Biochemist: The target is an HTH LysR-type domain-containing protein from Halomonas, possibly just one domain of it. Its sequence is MRAEQVQAFIDVTEHGSFAAAARHTGLKRSTLSAAVNALEDSLGVALFERSGNSLTLTAVGDSVLPDCYRLLTSVSRIKKHCHQHLQGVESQLELPAMTPCPKCFGAR

The starting design, an 82-residue minibinder, is HKSREELYEEVIEEIEKRKFKSDEDMFRYIKEALKERGIENPSLEDAREFLKLFFDNIYGGPKDAEEMLESYMEQFMKVLNQ

Structure prediction before any mutation:
Amino acid sequence: MRAEQVQAFIDVTEHGSFAAAARHTGLKRSTLSAAVNALEDSLGVALFERSGNSLTLTAVGDSVLPDCYRLLTSVSRIKKHCHQHLQGVESQLELPAMTPCPKCFGAR
Amino acid sequence: HKSREELYEEVIEEIEKRKFKSDEDMFRYIKEALKERGIENPSLEDAREFLKLFFDNIYGGPKDAEEMLESYMEQFMKVLNQ
Repeated sequence: MRAEQVQAFIDVTEHGSFAAAARHTGLKRSTLSAAVNALEDSLGVALFERSGNSLTLTAVGDSVLPDCYRLLTSVSRIKKHCHQHLQGVESQLELPAMTPCPKCFGAR
Repeated sequence: HKSREELYEEVIEEIEKRKFKSDEDMFRYIKEALKERGIENPSLEDAREFLKLFFDNIYGGPKDAEEMLESYMEQFMKVLNQ
């Protein structure tokens, strides 16, 4: 199970079809389909019911949806923490270069 | 001149945005939308191609599609032959 597969499941759920999700995300419909199929295969369950002109969640799909949102939130938080660390490291490396001239540096 | 596939995708996009009381009502809408685009008497093969594209766009392709395709083919052809 991969984060991009869970993201694809969320995108399709929010947009109601694979074509609509593809239009919104800019991804190919086939990419989203493969990701959702791989997720369903990995979990051993179907997440969508297919009826009429709409795509709806199975009971299992509906029950796991909150955990899927939490997973993506955690992924975003991990990425954010790492990005903030790199900004901190860059500031520390720049600080010595920014202070060799006390007369003009304090203004910056 | 748009391709047949492009015309089909336009019709599919229209039905994505609509609610229907039944599958029959949906197929009646599809029949009229195709007629407006110059496709009045699709062959059995053309109708099957439309439904395969419909499944790809809405459902992401056939997972259990052969039974569902046959059921939808029967309903669609019933509407088309009216």

Where is the site?

Structural biologist: It spans a helical stretch of the target from Phe18 to Asp41, and the Gly52–Asn53 loop with its flanking strands. All structures and binding effects here come from computation, not measurement.

Biochemist: The starting design is our parent, the best so far. What about methionine in place of Ile58, in its third helix?

Structural biologist: That is expected to reduce affinity. Ile58 forms a backbone hydrogen bond with the target's Phe18, and the variant cannot be placed reliably. Perhaps the branched side chain steadies that backbone better than flexible methionine.

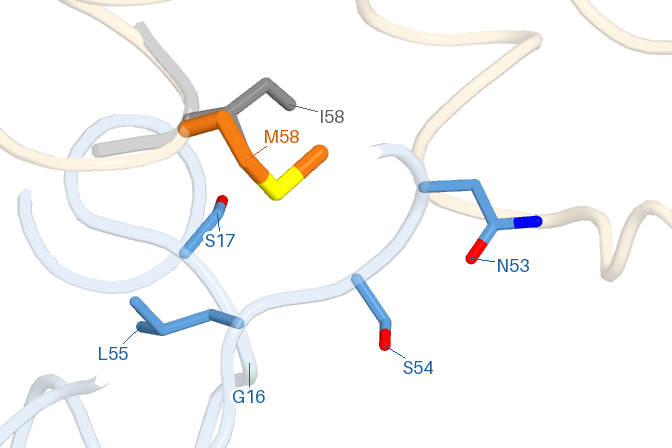
Methionine in place of Ile58 near target Ser17, Asn53 and Leu55, with the old side chain gray, the new orange and target residues blue. Throughout, dashed lines are the polar contacts of just the one model drawn; the text goes by what most predictions agree on, which may be fewer bonds.

Biochemist: Serine in place of Asp23, in the binder's second helix?

Structural biologist: Predicted affinity decreases, and the arrangement of the complex becomes uncertain. Asp23 only grazes the target's Gly52, so its contacts don't explain this.

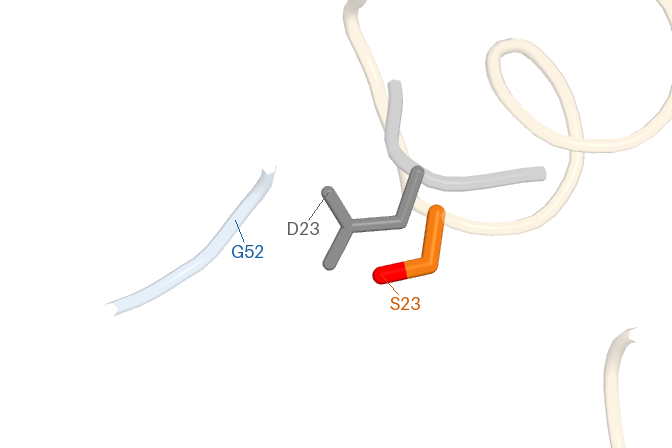
Serine in place of Asp23, with target Gly52.

Biochemist: Tyrosine in place of Gly60, in a binder loop?

Structural biologist: It is predicted to diminish binding sharply. Gly60's backbone hydrogen-bonds to the target's Ser33. No dependable complex emerges with tyrosine, which may be too bulky or unable to adopt glycine's backbone angles.

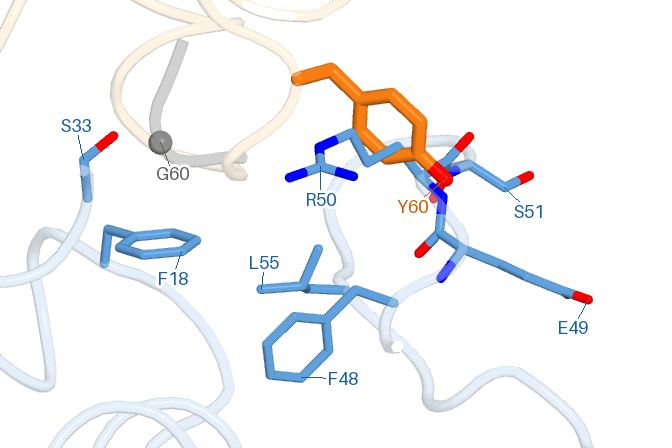
Tyrosine in place of Gly60, overlaid on the parent's pose, near target Phe18, Ser33 and Arg50.

Biochemist: Aspartate in place of Asn57 with phenylalanine in place of Tyr59, both in the third helix?

Structural biologist: Predicted affinity falls steeply, with no trustworthy placement. The parent's Asn57 hydrogen-bonds to the target's Arg29 and the backbones of Phe18 and Ala19. Its Tyr59 lies against the target's Arg50 and hydrogen-bonds to the backbones of Ser51 and Gly52. This trial cannot separate the two swaps.

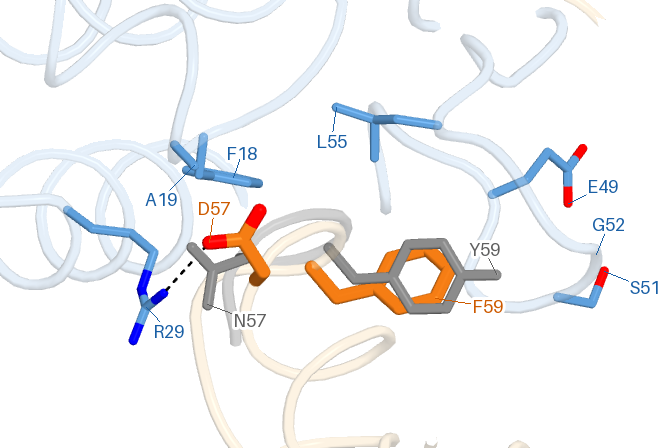
Aspartate in place of Asn57 and phenylalanine in place of Tyr59, near target Ala19, Arg29, Ser51 and Gly52.

Biochemist: Asparagine in place of Phe54, in the same helix?

Structural biologist: That is expected to reduce affinity greatly, and leaves the docking unresolved. Phe54 rests against the target's Asn53; a small polar side chain probably cannot replace that broad ring.

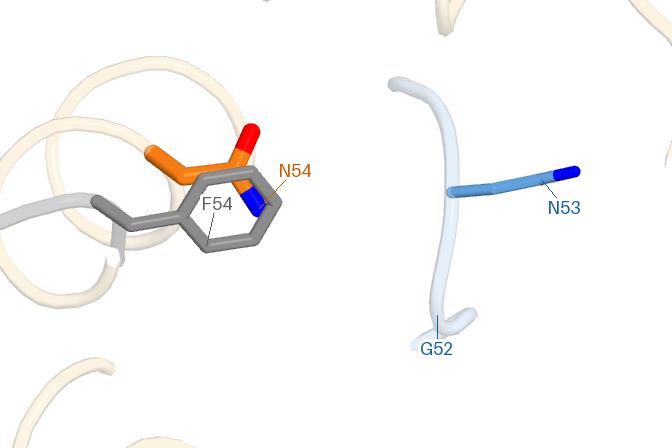
Asparagine in place of Phe54, with target Gly52 and Asn53.

Biochemist: Leucine in place of Arg18, in the loop after the binder's first helix?

Structural biologist: Predicted affinity is essentially unchanged. Both residues hydrogen-bond to the target's Asn53 through their backbone, so the side chain seems to matter little. The parent keeps arginine.

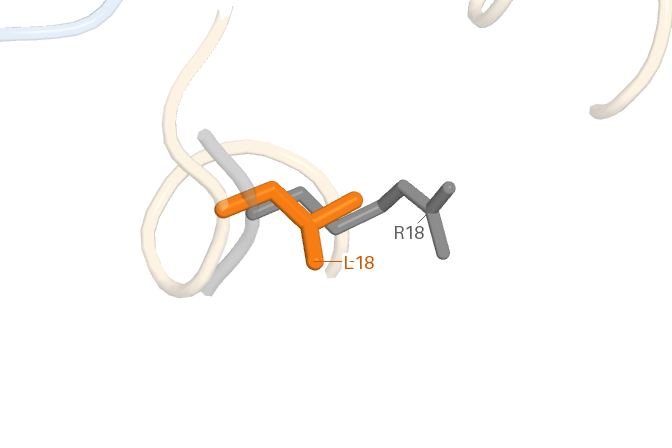
Leucine in place of Arg18, with no target residue close enough to draw.

Biochemist: Valine in place of Ile15, in the first helix, with asparagine in place of Asp23?

Structural biologist: The pair is predicted to boost binding. Val15 keeps the backbone hydrogen bond to the target's Asn53 and now also nestles against it, while Asn23 still only brushes Gly52. The binder's Glu9 gains a salt bridge with the target's Arg29, and its Glu16 gains packing against Ser17 and a hydrogen bond to Ala20's backbone. The first helix may sit more snugly, though neither swap can take sole credit. Both enter the new parent.

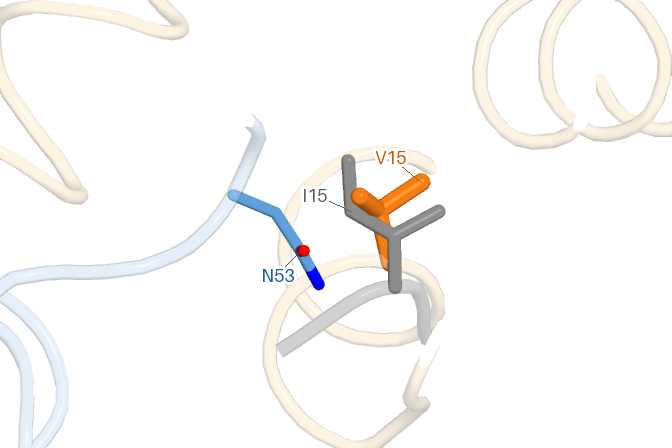
Valine in place of Ile15, with target Asn53.

Biochemist: How does methionine in place of Ile58 fare in this parent?

Structural biologist: Predicted affinity decreases markedly, again without a reliable pose. Here Ile58 touches the target's Asn53 as well as bonding to Phe18, so its shape may matter even more.

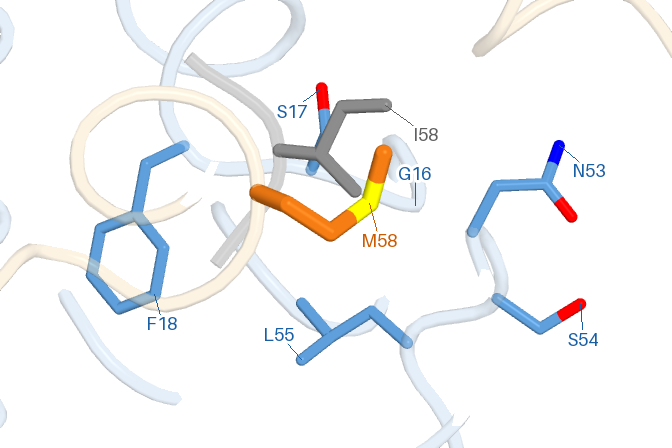
Methionine in place of Ile58, near target Phe18, Asn53 and Leu55.

Biochemist: And aspartate in place of Asn57 on its own?

Structural biologist: Predicted affinity holds about steady. The backbone bonds persist, and the hydrogen bond to the target's Arg29 becomes a salt bridge. The binder's Asp56 and Tyr59 gain packing, but Glu9 loses its own bridge to Arg29, so the changes may cancel. Asn57 stays.

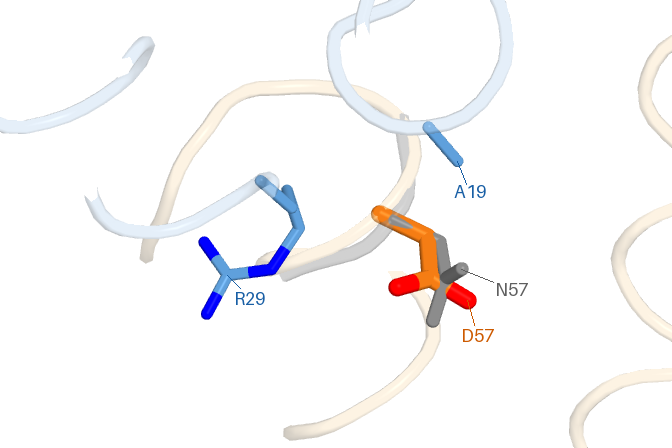
Aspartate in place of Asn57, with target Ala19 and Arg29.

Biochemist: Methionine in place of both Glu13, in the first helix, and Ile58?

Structural biologist: That is predicted to diminish binding substantially. Met13 still touches the target's Arg23 but cannot form glutamate's salt bridge. Met58 lies against the target's Asn53 and Ser54 and loses the backbone bond to Phe18. The binder's Glu16 also releases Ala20, while Lys63 gains a hydrogen bond to Asn37. Met58 alone already carries a large predicted penalty, so Met13's share is unclear.

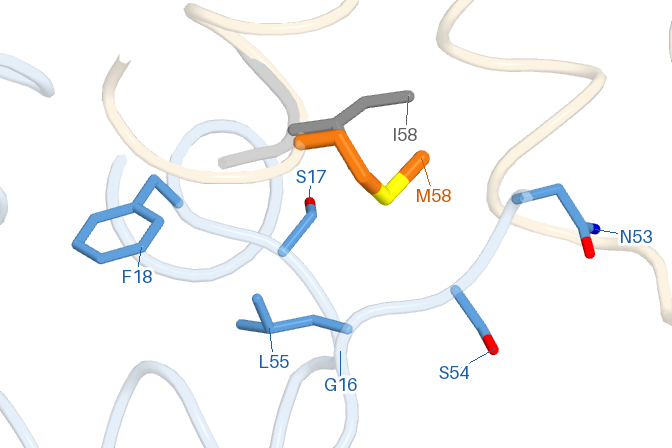
Methionine in place of Ile58, near target Phe18, Asn53 and Ser54.

Biochemist: Leucine in place of Glu16, in the first helix?

Structural biologist: It is expected to reduce affinity drastically, and the binder has no convincing placement. Glu16 hydrogen-bonds to the target's Ser17 and Ala20's backbone, and pairs with Arg23. Leucine's hydrocarbon side chain can do none of that, which likely explains the loss.

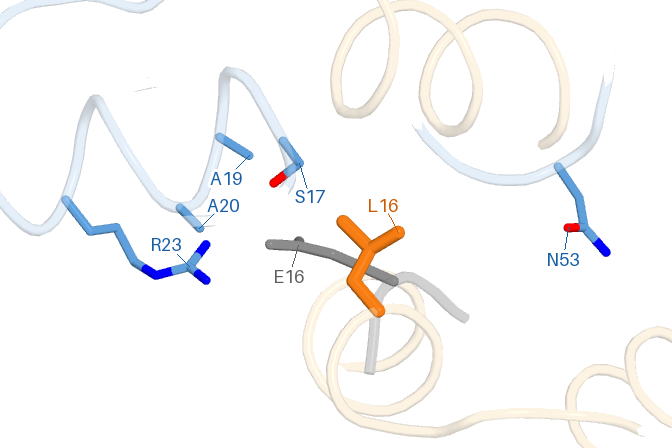
Leucine in place of Glu16, near target Ser17, Ala20 and Arg23.

Biochemist: Histidine in place of Asn23, with glutamate in place of Lys63 in a binder loop?

Structural biologist: Predicted affinity drops a long way, and the pose is uncertain. Lys63 forms a salt bridge with the target's Glu40, so reversing its charge plausibly brings repulsion. Asn23 hardly meets the target, but histidine could contribute too.

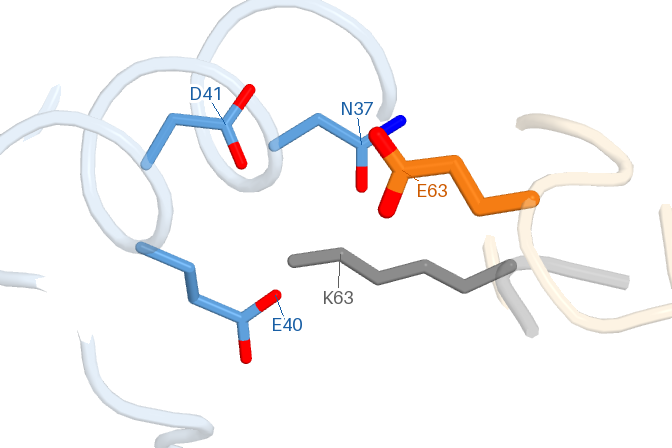
Glutamate in place of Lys63, overlaid on the parent's pose, near target Asn37, Glu40 and Asp41.

Biochemist: Isoleucine in place of Val15, with arginine in place of Tyr59?

Structural biologist: Together they are predicted to diminish binding severely, with no well-defined complex. The parent's Val15 touches the target's Asn53, and its Tyr59 rests on Arg50. Isoleucine merely restores the starting residue, so I suspect the arginine, which trades a ring for a positive charge beside another. Neither swap is isolated, though.

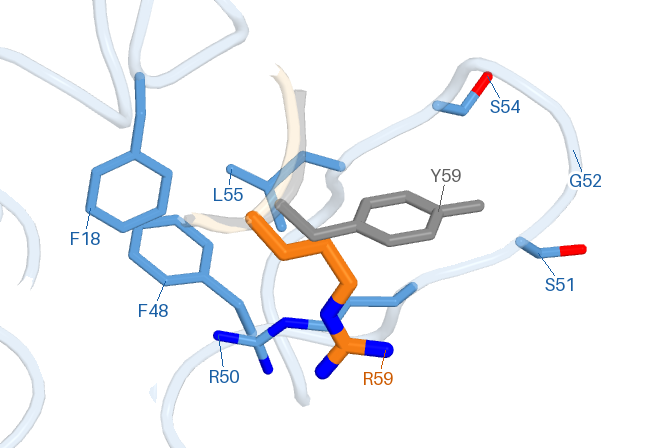
Arginine in place of Tyr59, overlaid on the parent's pose, near target Phe18, Arg50 and Leu55.

Biochemist: Valine in place of Asn57, with arginine in place of Lys63?

Structural biologist: Predicted affinity decreases heavily. Val57 loses the hydrogen bonds to the target's Arg29 and Phe18, and the binder's Glu13 and Glu16 loosen their hold on Arg23 and Ala20. Yet Arg63 bridges both Glu40 and Asp41 of the target, and the binder's Asp56 pairs with Arg29. Those extra salt bridges apparently cannot compensate, though the blame cannot be assigned to one swap.

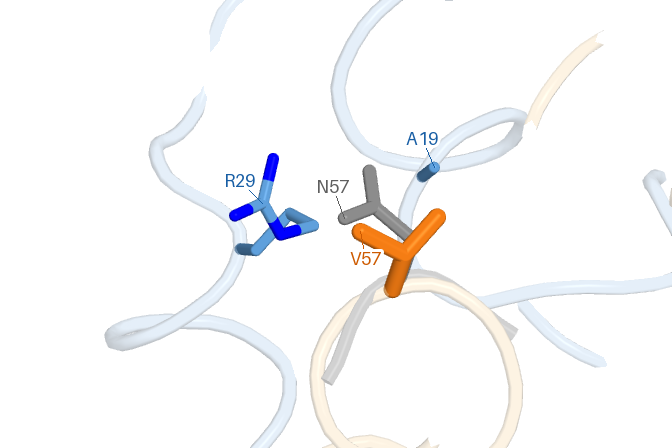
Valine in place of Asn57, with target Ala19 and Arg29.

Biochemist: Phenylalanine in place of Tyr59 by itself?

Structural biologist: That is expected to enhance affinity, and is carried into the parent. Removing the hydroxyl costs the hydrogen bonds to the target's Ser51 and Gly52. The ring, however, now packs against Asn53, Ser54 and Leu55 as well as Arg50, and the backbone bond to Arg50 survives. Broader packing seems to outweigh the polar losses. The earlier drop with Asp57 and Phe59 may therefore reflect their combination or the different parent.

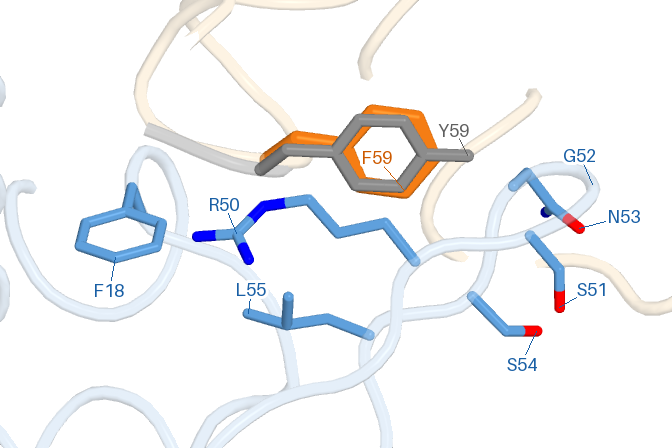
Phenylalanine in place of Tyr59, near target Arg50, Asn53, Ser54 and Leu55.

Biochemist: Proline in place of Glu9, in the first helix, with asparagine in place of Phe20, in the following loop?

Structural biologist: The pair is expected to reduce affinity strongly, leaving the pose in doubt. Glu9 bridges to the target's Arg29, and Phe20 leans on Asn53. Proline removes the charge and may distort the helix, while asparagine removes the ring; either could be responsible.

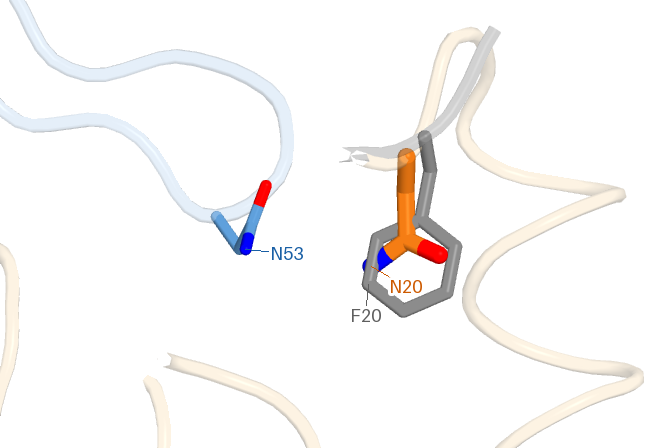
Asparagine in place of Phe20, overlaid on the parent's pose, with target Asn53.

Biochemist: Which design comes out best overall?

Structural biologist: The one carrying Val15, Asn23 and Phe59, with a confidently modelled interface and far higher predicted affinity than the start. Its sequence is HKSREELYEEVIEEVEKRKFKSNEDMFRYIKEALKERGIENPSLEDAREFLKLFFDNIFGGPKDAEEMLESYMEQFMKVLNQ

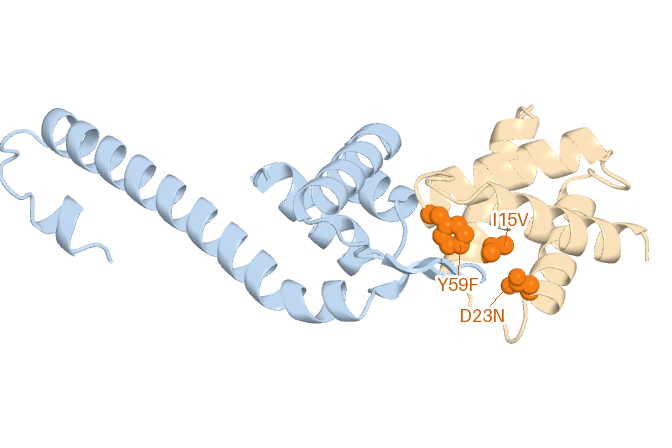
The whole final complex, target pale blue and binder pale orange, with side chains that differ from the start as orange spheres.

Biochemist: So what does this target want from a binder?

Structural biologist: The predictions favor nonpolar side chains around the target's Asn53: the binder's Val15, Phe20, Met26, Phe54, Ile58 and Phe59, with the last also covering Arg50 and Leu55. They favor binder glutamates at 9, 13 and 16 facing the target's Arg29 and Arg23, with the clearest evidence for Glu16. Binder position 57 suits asparagine, or aspartate in the one parent where it is tried alone, and 63 seems to want a positive charge near the target's Glu40 and Asp41. Backbone hydrogen bonds from binder positions 57 to 60 appear to anchor the interface, while position 18 tolerates leucine.

In the binder, the predictions argue against leucine at 16, serine at 23, asparagine at 54, methionine at 58 and tyrosine at 60. Proline at 9, asparagine at 20, valine at 57, arginine at 59 and glutamate at 63 are suspect too, but only on the evidence of paired swaps.